# Nanobody mutations against a Lactobacillus DUF3173 family protein

Target, a DUF3173 family protein from Lactobacillus: MKKEFVDYNDLRKLGFGENQARRIIRITKQTLVKAGYGFYNGRRVGLVPYTAVCKILALPDKEGDRNANN

Starting nanobody, numbered sequentially along the chain: QVQLVESGGGLVQAGGSLRLSCAASGFIENLLNAHWYRQAPGKEREWVAAISLVIPFTHYADSVKGRFTISRDNAKNTVYLQMNSLKPEDTAVYYCNVLSLGPYLSFEDYWGQGTQVTVSS

Folding the sequences together gives this model.
């Protein structure tokens, strides 16, 4: 099953540096709060939707696309 | 609603340069990324470059890597494509695409009308 939510450690495993991974999580949470998702304003929320991260990074968001759509 | 207006296209000799602009207006508060695409006559639309509008990340198609640079001016809500070392095969209509985030993770694409780039030998 593909992972639908990611945290700091998941981003580190993808090759992002410590400061990059922290910034990505923080910015994704801030973006979602701005768009109406107040849940992400919590200090202890460390998981964010992978789809939102990929869209923010301008990257493909589906790991399984290689298997399912090609 | 987001409106996109591309500009900066034109006729240029091979080896020359152009800078395309994509100015965004309307409800621009939740824009996530922008892309440039191009379409030559009789061909399918081809992806060229992408930029995050939230953090400093950029990506390029292999055919333009090293020659084209995508950038953003946050104050002007404008995305640029600097095209250097232009080749006749770069001739196409260039389209700007922007993605916005709506409620409940709804993602909405917006497209400009395109700007023509013609590179002569």
């Amino acid at each position: 099953m593909k992972k639908e939510f990611v945290d700091y450690n998941d981003l580190r495993k993808l090759g992002f540096g410590e400061n990059q991974a922290r910034r990505i999580i923080r910015i994704t949470k801030q973006t979602l709060v701005k768009a109406g998702y107040g849940f992400y304003n919590g200090r202890r929320v460390g998981l964010v939707p992978y789809t939102a991260v990929c869209k923010i990074l301008a990257l493909p968001d589906k790991e399984g696309d290689r298997n399912a759509n090609n | 609603q987001v409106q996109l207006v591309e500009s900066g296209g034109g006729l240029v000799q091979a080896g020359g340069s152009l800078r395309l602009s994509c100015a965004a207006s309307g409800f621009i508060e939740n824009l996530l990324n922008a892309h440039w695409y191009r379409q030559a006559p009789g061909k399918e639309r081809e992806w060229v470059a992408a930029i995050s509008l939230v953090i400093p990340f950029t990506h390029y198609a292999d055919s333009v890597k090293g020659r084209f640079t995508i950038s953003r001016d946050n104050a002007k809500n404008t995305v640029y494509l600097q095209m250097n070392s232009l080749k006749p095969e770069d001739t196409a209509v260039y389209y700007c695409n922007v993605l916005s985030l709506g409620p409940y993770l709804s993602f909405e694409d917006y497209w400009g009308q395109g700007t023509q780039v013609t590179v002569s030998s």

All structures and outcomes below were predicted by computation, and none was measured.

## 1. V54L+D109K

Binder V54, in CDR2, rested against target I27 and I56, while binder D109, in CDR3, had no stable contact. The predicted binding call for this pair was a large gain, making it the incumbent.

L54 kept the same partners, and K109 grazed target N67 through N70. Binder W47, I55 and H59 gained contacts with target R66, I24 and the A58 backbone, respectively. Leucine may have filled the hydrophobic site better, although neither mutation was tested alone.

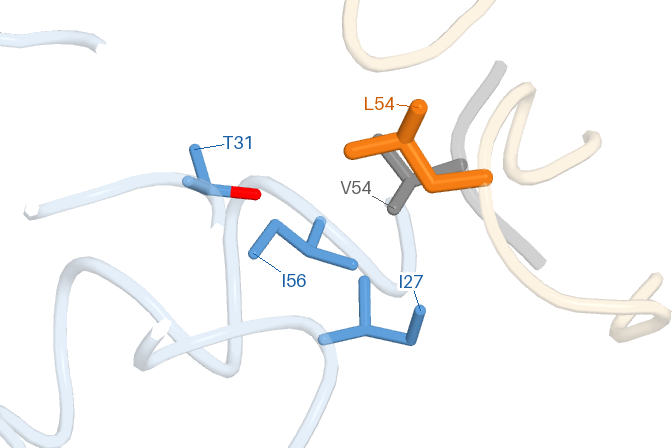
V54L beside target I27, T31 and I56, with the old side chain gray, the new one orange and target residues blue. In every panel, a dashed line is a polar contact in that particular model; the description keeps to bonds found in a majority of the models.

## 2. I55F+P103Y

Binder I55 lay against target I24, I27, I56 and L57, and binder P103 brushed target A35. After these mutations, the binder showed a predicted loss in affinity relative to the incumbent, which was retained.

F55 added target R23, and Y103 met target A35 and G36, but binder F57 lost target L59. Nearby phenylalanines at binder positions 55 and 57 may have been hard to accommodate together.

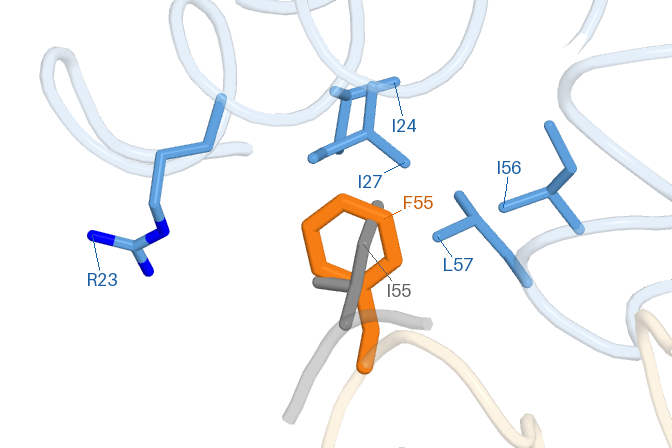
I55F beside target R23, I24, I27, I56 and L57.

## 3. L54G+F57R+Y104G

Binder L54 contacted target I27 and I56, binder F57 covered target F16, L57 and L59, and binder Y104 shared a backbone hydrogen bond with target A35. Under this variant, interaction was predicted to be strongly disfavoured, and the incumbent stayed.

No reliable bound arrangement emerged. Removing leucine and placing a charge against a nonpolar patch probably undermined hydrophobic packing, and the glycines may have loosened both loops.

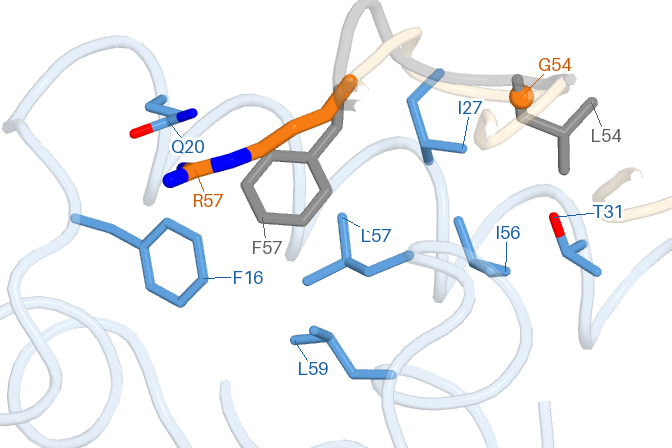
F57R and L54G overlaid on the earlier pose, near target F16, I27, I56, L57 and L59.

## 4. L32D+F57W+H59M+P103M

Binder L32 lightly touched target T31, K55 and I56, and binder P103 grazed target A35. Binder F57 covered target F16, L57 and L59, while binder H59 contacted target L59 and hydrogen-bonded to target R66 and the A58 backbone. The computed binding call was a large loss, and the candidate was dropped.

The binder could not be placed with confidence. Methionine cannot reproduce histidine's hydrogen bonds, which was one plausible cause among several.

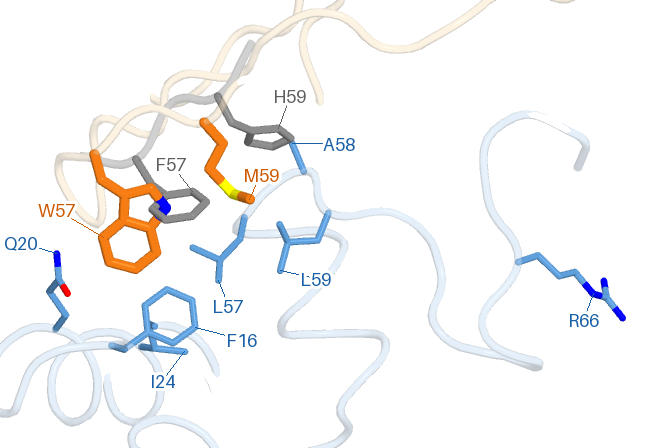
F57W and H59M near target F16, L57, A58, L59 and R66.

## 5. G102S+F107Y

Binder G102 skimmed target A35, and binder F107 leaned on target K55. After the mutations, predicted affinity was roughly level with the incumbent, which remained in place.

S102 had no steady partner, Y107 kept target K55, and contacts elsewhere were both gained and lost. The preserved aromatic ring probably served equally well against the lysine's hydrocarbon chain.

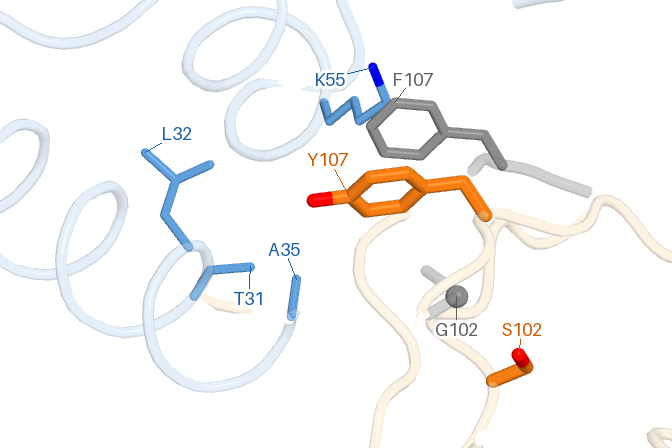
F107Y and G102S near target T31, L32, A35 and K55.

## 6. N30G+S52M+Y104R+F107Y

Binder N30 hydrogen-bonded to target K34, and binder S52 bonded to the target I56 backbone while touching target L57. Binder Y104 and F107 engaged the target A35 backbone and K55, respectively. Under this variant, modelled interaction was strongly disfavoured, so nothing was carried forward.

The binding geometry was uncertain. Methionine at position 52 removed a hydroxyl and added bulk close to the target backbone, a likely but unisolated cause.

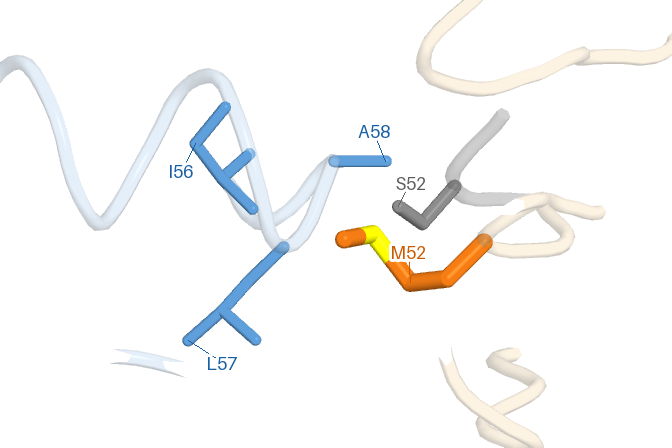
S52M beside target I56, L57 and A58.

## 7. H35V+H59Y

Binder H35 grazed target A58 and N70. Binder H59 touched target L59 and hydrogen-bonded to target R66 and the A58 backbone. The predicted binding call was a loss, leaving the incumbent unchanged.

V35 still brushed target A58. Y59 kept target L59 but made neither hydrogen bond, and binder W47 lost target R66. This suggested that an aromatic ring could not substitute for histidine's well-placed nitrogens.

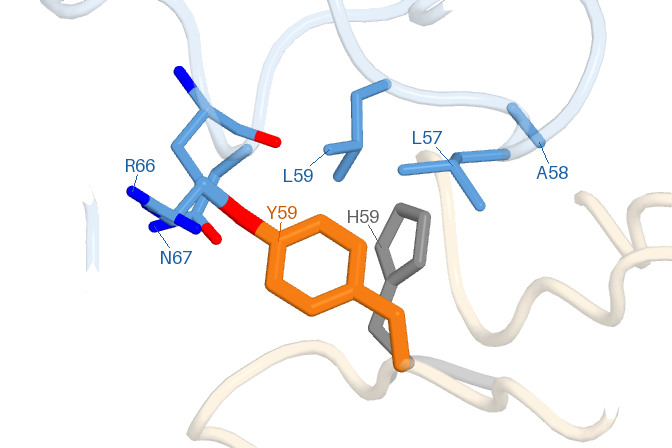
H59Y beside target L57, A58, L59 and R66.

## 8. N33S+Y104V+L105V+F107W

Binder N33 hydrogen-bonded to the target K55 backbone and touched target A58. In CDR3, Y104 bonded to the target A35 backbone, L105 contacted target L32 and Y37, and F107 met target K55. After these mutations, computed affinity fell below the incumbent's, and they were discarded.

S33 and V104 lost their hydrogen bonds, and V105 kept only target Y37. W107 added target T31 and L32, but that extra packing apparently did not compensate.

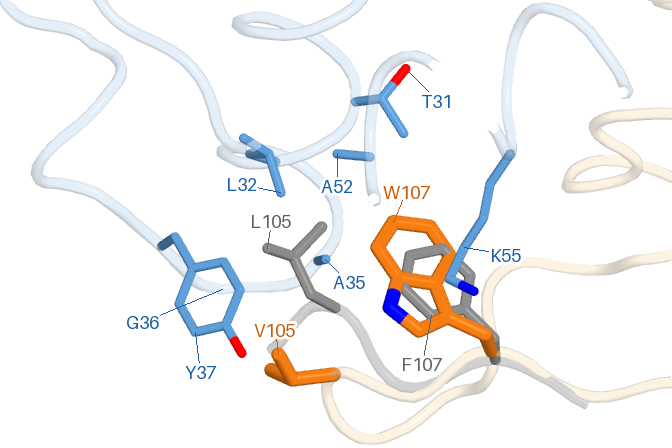
L105V and F107W near target T31, L32, Y37 and K55, with the old binder overlaid on the new pose.

## 9. L32H+I55L+H59F+G102K

Binder L32 brushed target T31, K55 and I56, and binder G102 skimmed target A35. Binder I55 sat among target I24, I27, I56 and L57, while binder H59 engaged target A58, L59 and R66. Under this variant, interaction was expected to be strongly disfavoured, and the incumbent held.

No dependable complex was obtained. Phenylalanine's inability to replace the H59 hydrogen bonds offered an explanation, though the other mutations could have contributed.

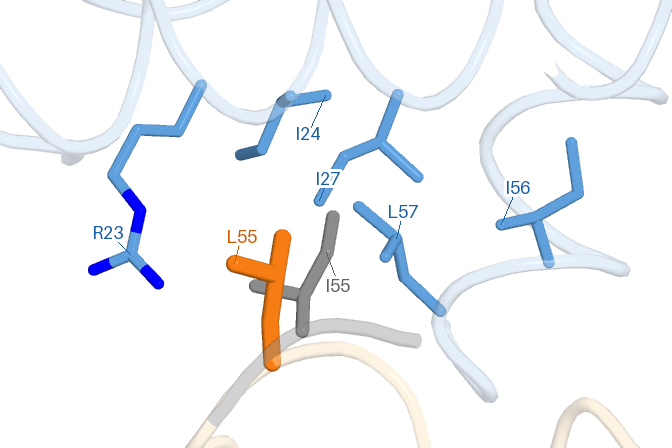
I55L beside target R23, I24, I27, I56 and L57.

## 10. I55F+F57I+T58A

Binder I55 contacted target I24, I27, I56 and L57, and binder F57 covered target F16, L57 and L59. Binder T58 had no lasting contact. The predicted binding call was a gain, and this candidate became the incumbent.

F55 now lay against target Q20, R23, I24 and L57, binder I57 kept target F16 and L57, and binder A58 remained unengaged. The backbone partner of binder H59 shifted from target A58 to L57. Compared with candidate 2, the smaller residue at 57 may have made room for F55, although T58A could also have mattered.

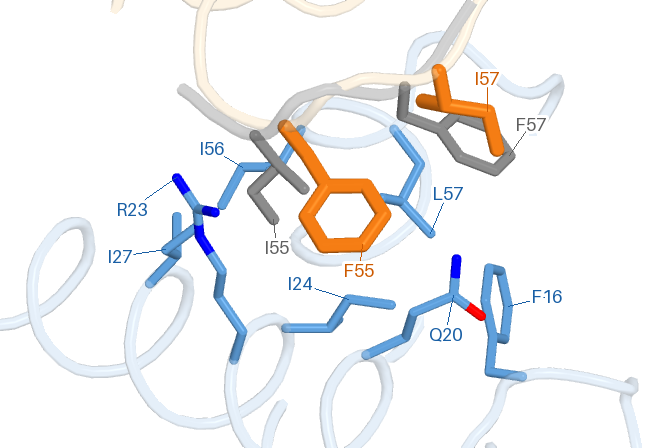
I55F and F57I near target F16, Q20, R23, I24 and L57.

## 11. L31P+P103Y+S106P+E108R

None of these binder residues, L31 in CDR1 and the rest in CDR3, steadily touched the target. After the mutations, the binder showed a predicted gain in affinity and replaced the incumbent.

Of the new residues, only Y103 made steady contact, with target G36. Binder N30 gained target K34 and a hydrogen bond to the target T31 backbone, and binder Y104 bonded to the target A35 backbone. Binder L101 and L105 lost target T31 and Y37, respectively. The prolines may have stiffened the loops in a suitable shape, but individual contributions were unresolved.

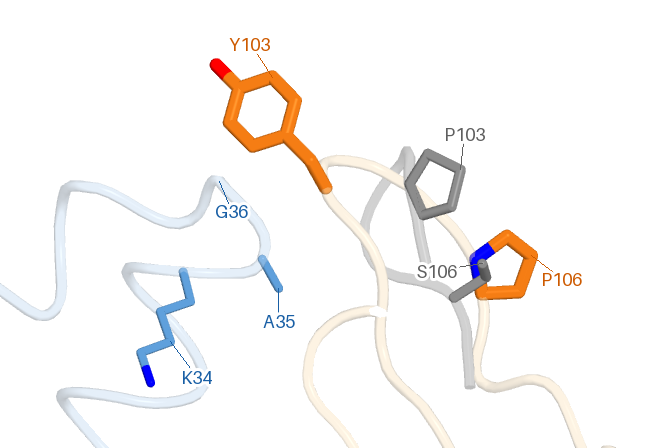
P103Y and S106P near target K34, A35 and G36, with the old binder overlaid on the new pose.

## 12. N30I+S52K+G102D

Binder N30 engaged the target T31 backbone and K34, binder S52 engaged the target I56 backbone and L57, and binder G102 grazed target A35. Under this variant, predicted interaction was strongly disfavoured, and the incumbent was kept.

The binder found no convincing placement. Isoleucine lacks asparagine's hydrogen-bonding amide, and lysine was probably too long for the serine's site.

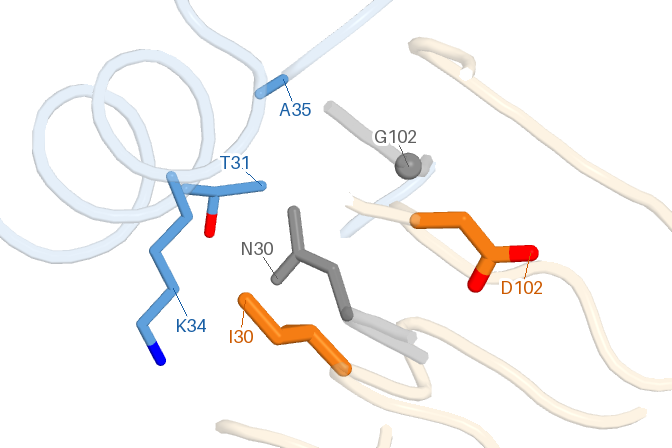
N30I and G102D overlaid on the earlier pose, near target T31, K34 and A35.

## 13. S52T+L99Y

Binder S52 hydrogen-bonded to the target I56 backbone and touched target L57, while binder L99 rested on target K55. The modelled binding call was a large loss, and the pair was rejected.

The bound orientation was unresolved. Threonine retains a hydroxyl, so its extra methyl group, the bulkier Y99, or both may have crowded the interface.

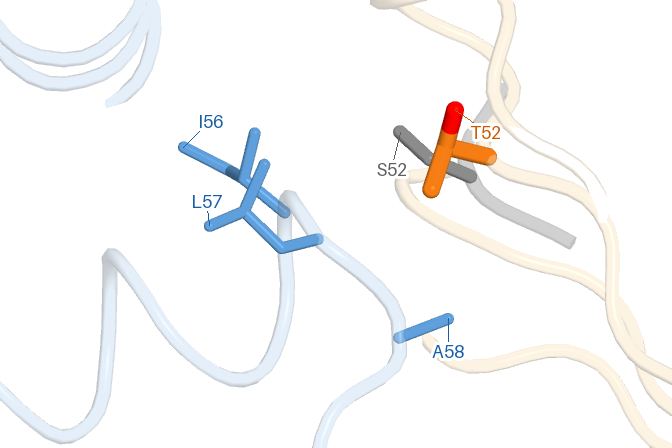
S52T beside target I56, L57 and A58.

## 14. N33D+F55W+F107L+K109R

Binder N33 bonded to the target K55 backbone, and binder F55 contacted target Q20, R23, I24 and L57. Binder F107 and K109 touched target K55 and N70, respectively. After these mutations, expected affinity fell far below that of the incumbent, which stood.

New contacts could not be assigned reliably. Aspartate cannot normally donate a hydrogen bond to a backbone carbonyl, and tryptophan may have overfilled its site.

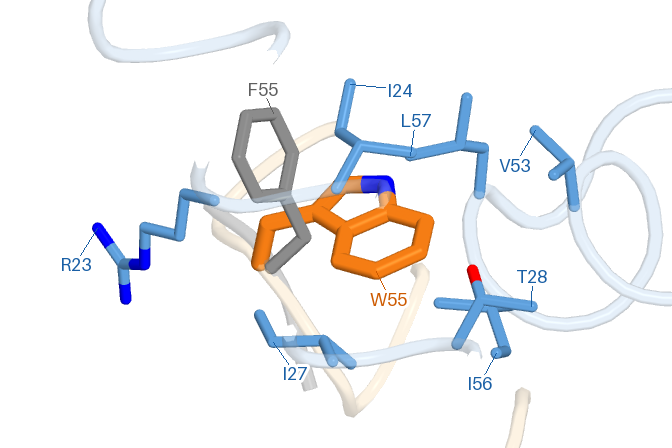
F55W overlaid on the earlier pose, near target R23, I24, I27 and L57.

## 15. P56W+H59D

Binder P56 brushed target R23. Binder H59 hydrogen-bonded to the backbones of target L57 and A58 and lay against target A58 and L59. Under this variant, computed interaction was strongly disfavoured, and neither mutation was kept.

No trustworthy pose resulted. Aspartate probably could not replace histidine's bonding and packing, and losing proline may have reshaped CDR2.

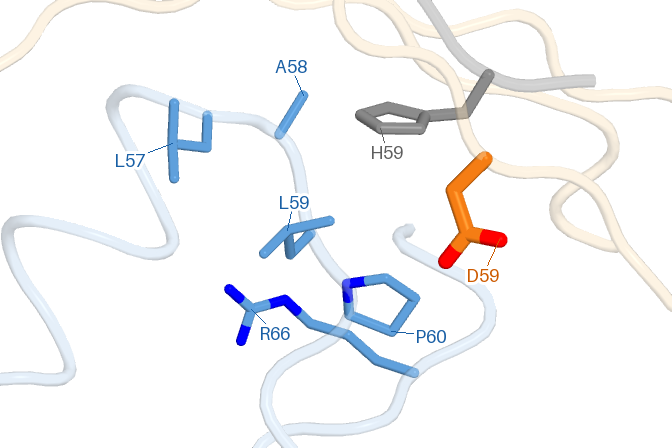
H59D beside target L57, A58, L59 and R66.

## 16. N30D+I51L+L54V

Binder N30 engaged the target T31 backbone and K34, binder I51 grazed target A58, and binder L54 contacted target I27 and I56. The predicted binding call was a large loss, so the incumbent remained.

D30 formed a salt bridge with target K34 but lost the backbone bond, and L51 still grazed target A58. V54 lost target I27, binder F55 shifted from target Q20 toward target I27 and I56, and binder I57 lost target L57. Disturbed CDR2 packing may have outweighed the new charge pair.

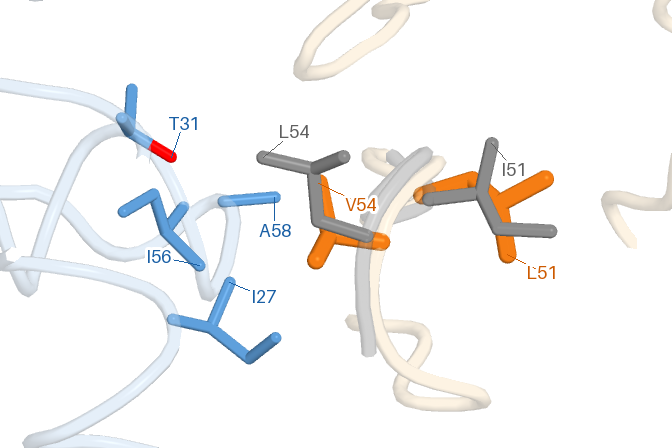
L54V and I51L near target I27, T31, I56 and A58.

## 17. S52N+L99P

Binder S52 engaged the target I56 backbone and L57, and binder L99 contacted target K55. After this pair, the binder showed a large predicted loss in affinity, and the incumbent was retained.

The complex could not be modelled confidently. Asparagine may have been too large at position 52, and proline may have distorted the base of CDR3.

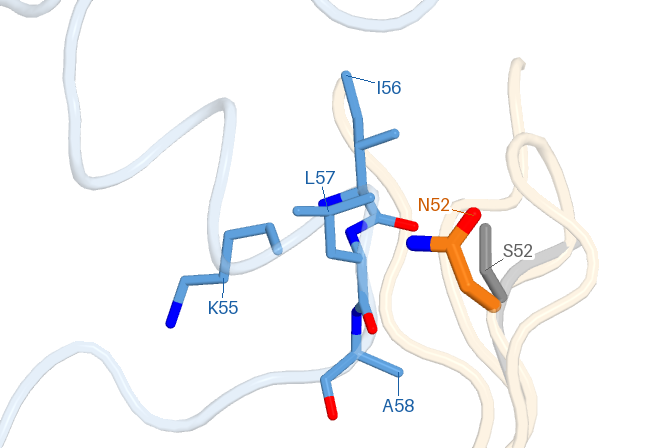
S52N overlaid on the earlier pose, near target K55, I56, L57 and A58.

## Final design and target preferences

Candidate 11 was the best overall, with a confidently modelled interface and predicted binding far better than the start. It carried L31P+V54L+I55F+F57I+T58A+P103Y+S106P+E108R+D109K.

Final sequence: QVQLVESGGGLVQAGGSLRLSCAASGFIENPLNAHWYRQAPGKEREWVAAISLLFPIAHYADSVKGRFTISRDNAKNTVYLQMNSLKPEDTAVYYCNVLSLGYYLPFRKYWGQGTQVTVSS

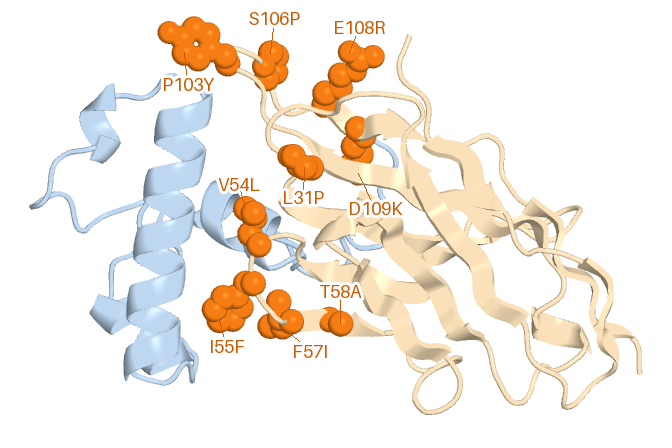
The final complex, with the target pale blue, the binder pale orange and side chains that differ from the start as orange spheres.

The predictions favoured a hydrophobic CDR2 against target I24, I27, I56 and L57, with binder L54 and F55 accompanied by the compact I57. In CDR3, they favoured retaining L99 and a phenylalanine or tyrosine at 107 against target K55. The preferred design also placed binder Y103 and Y104 by target G36, and binder K109 by target N70.

Around this core, they favoured polar side chains that hydrogen-bond to the target backbone: binder N30, N33, S52 and H59. Every candidate replacing one of these lost predicted affinity, although each carried other mutations too. The predictions therefore argued against enlarging S52, replacing H59, shortening L54 or introducing acidic residues at these backbone contacts, despite the target's nearby lysines and arginines.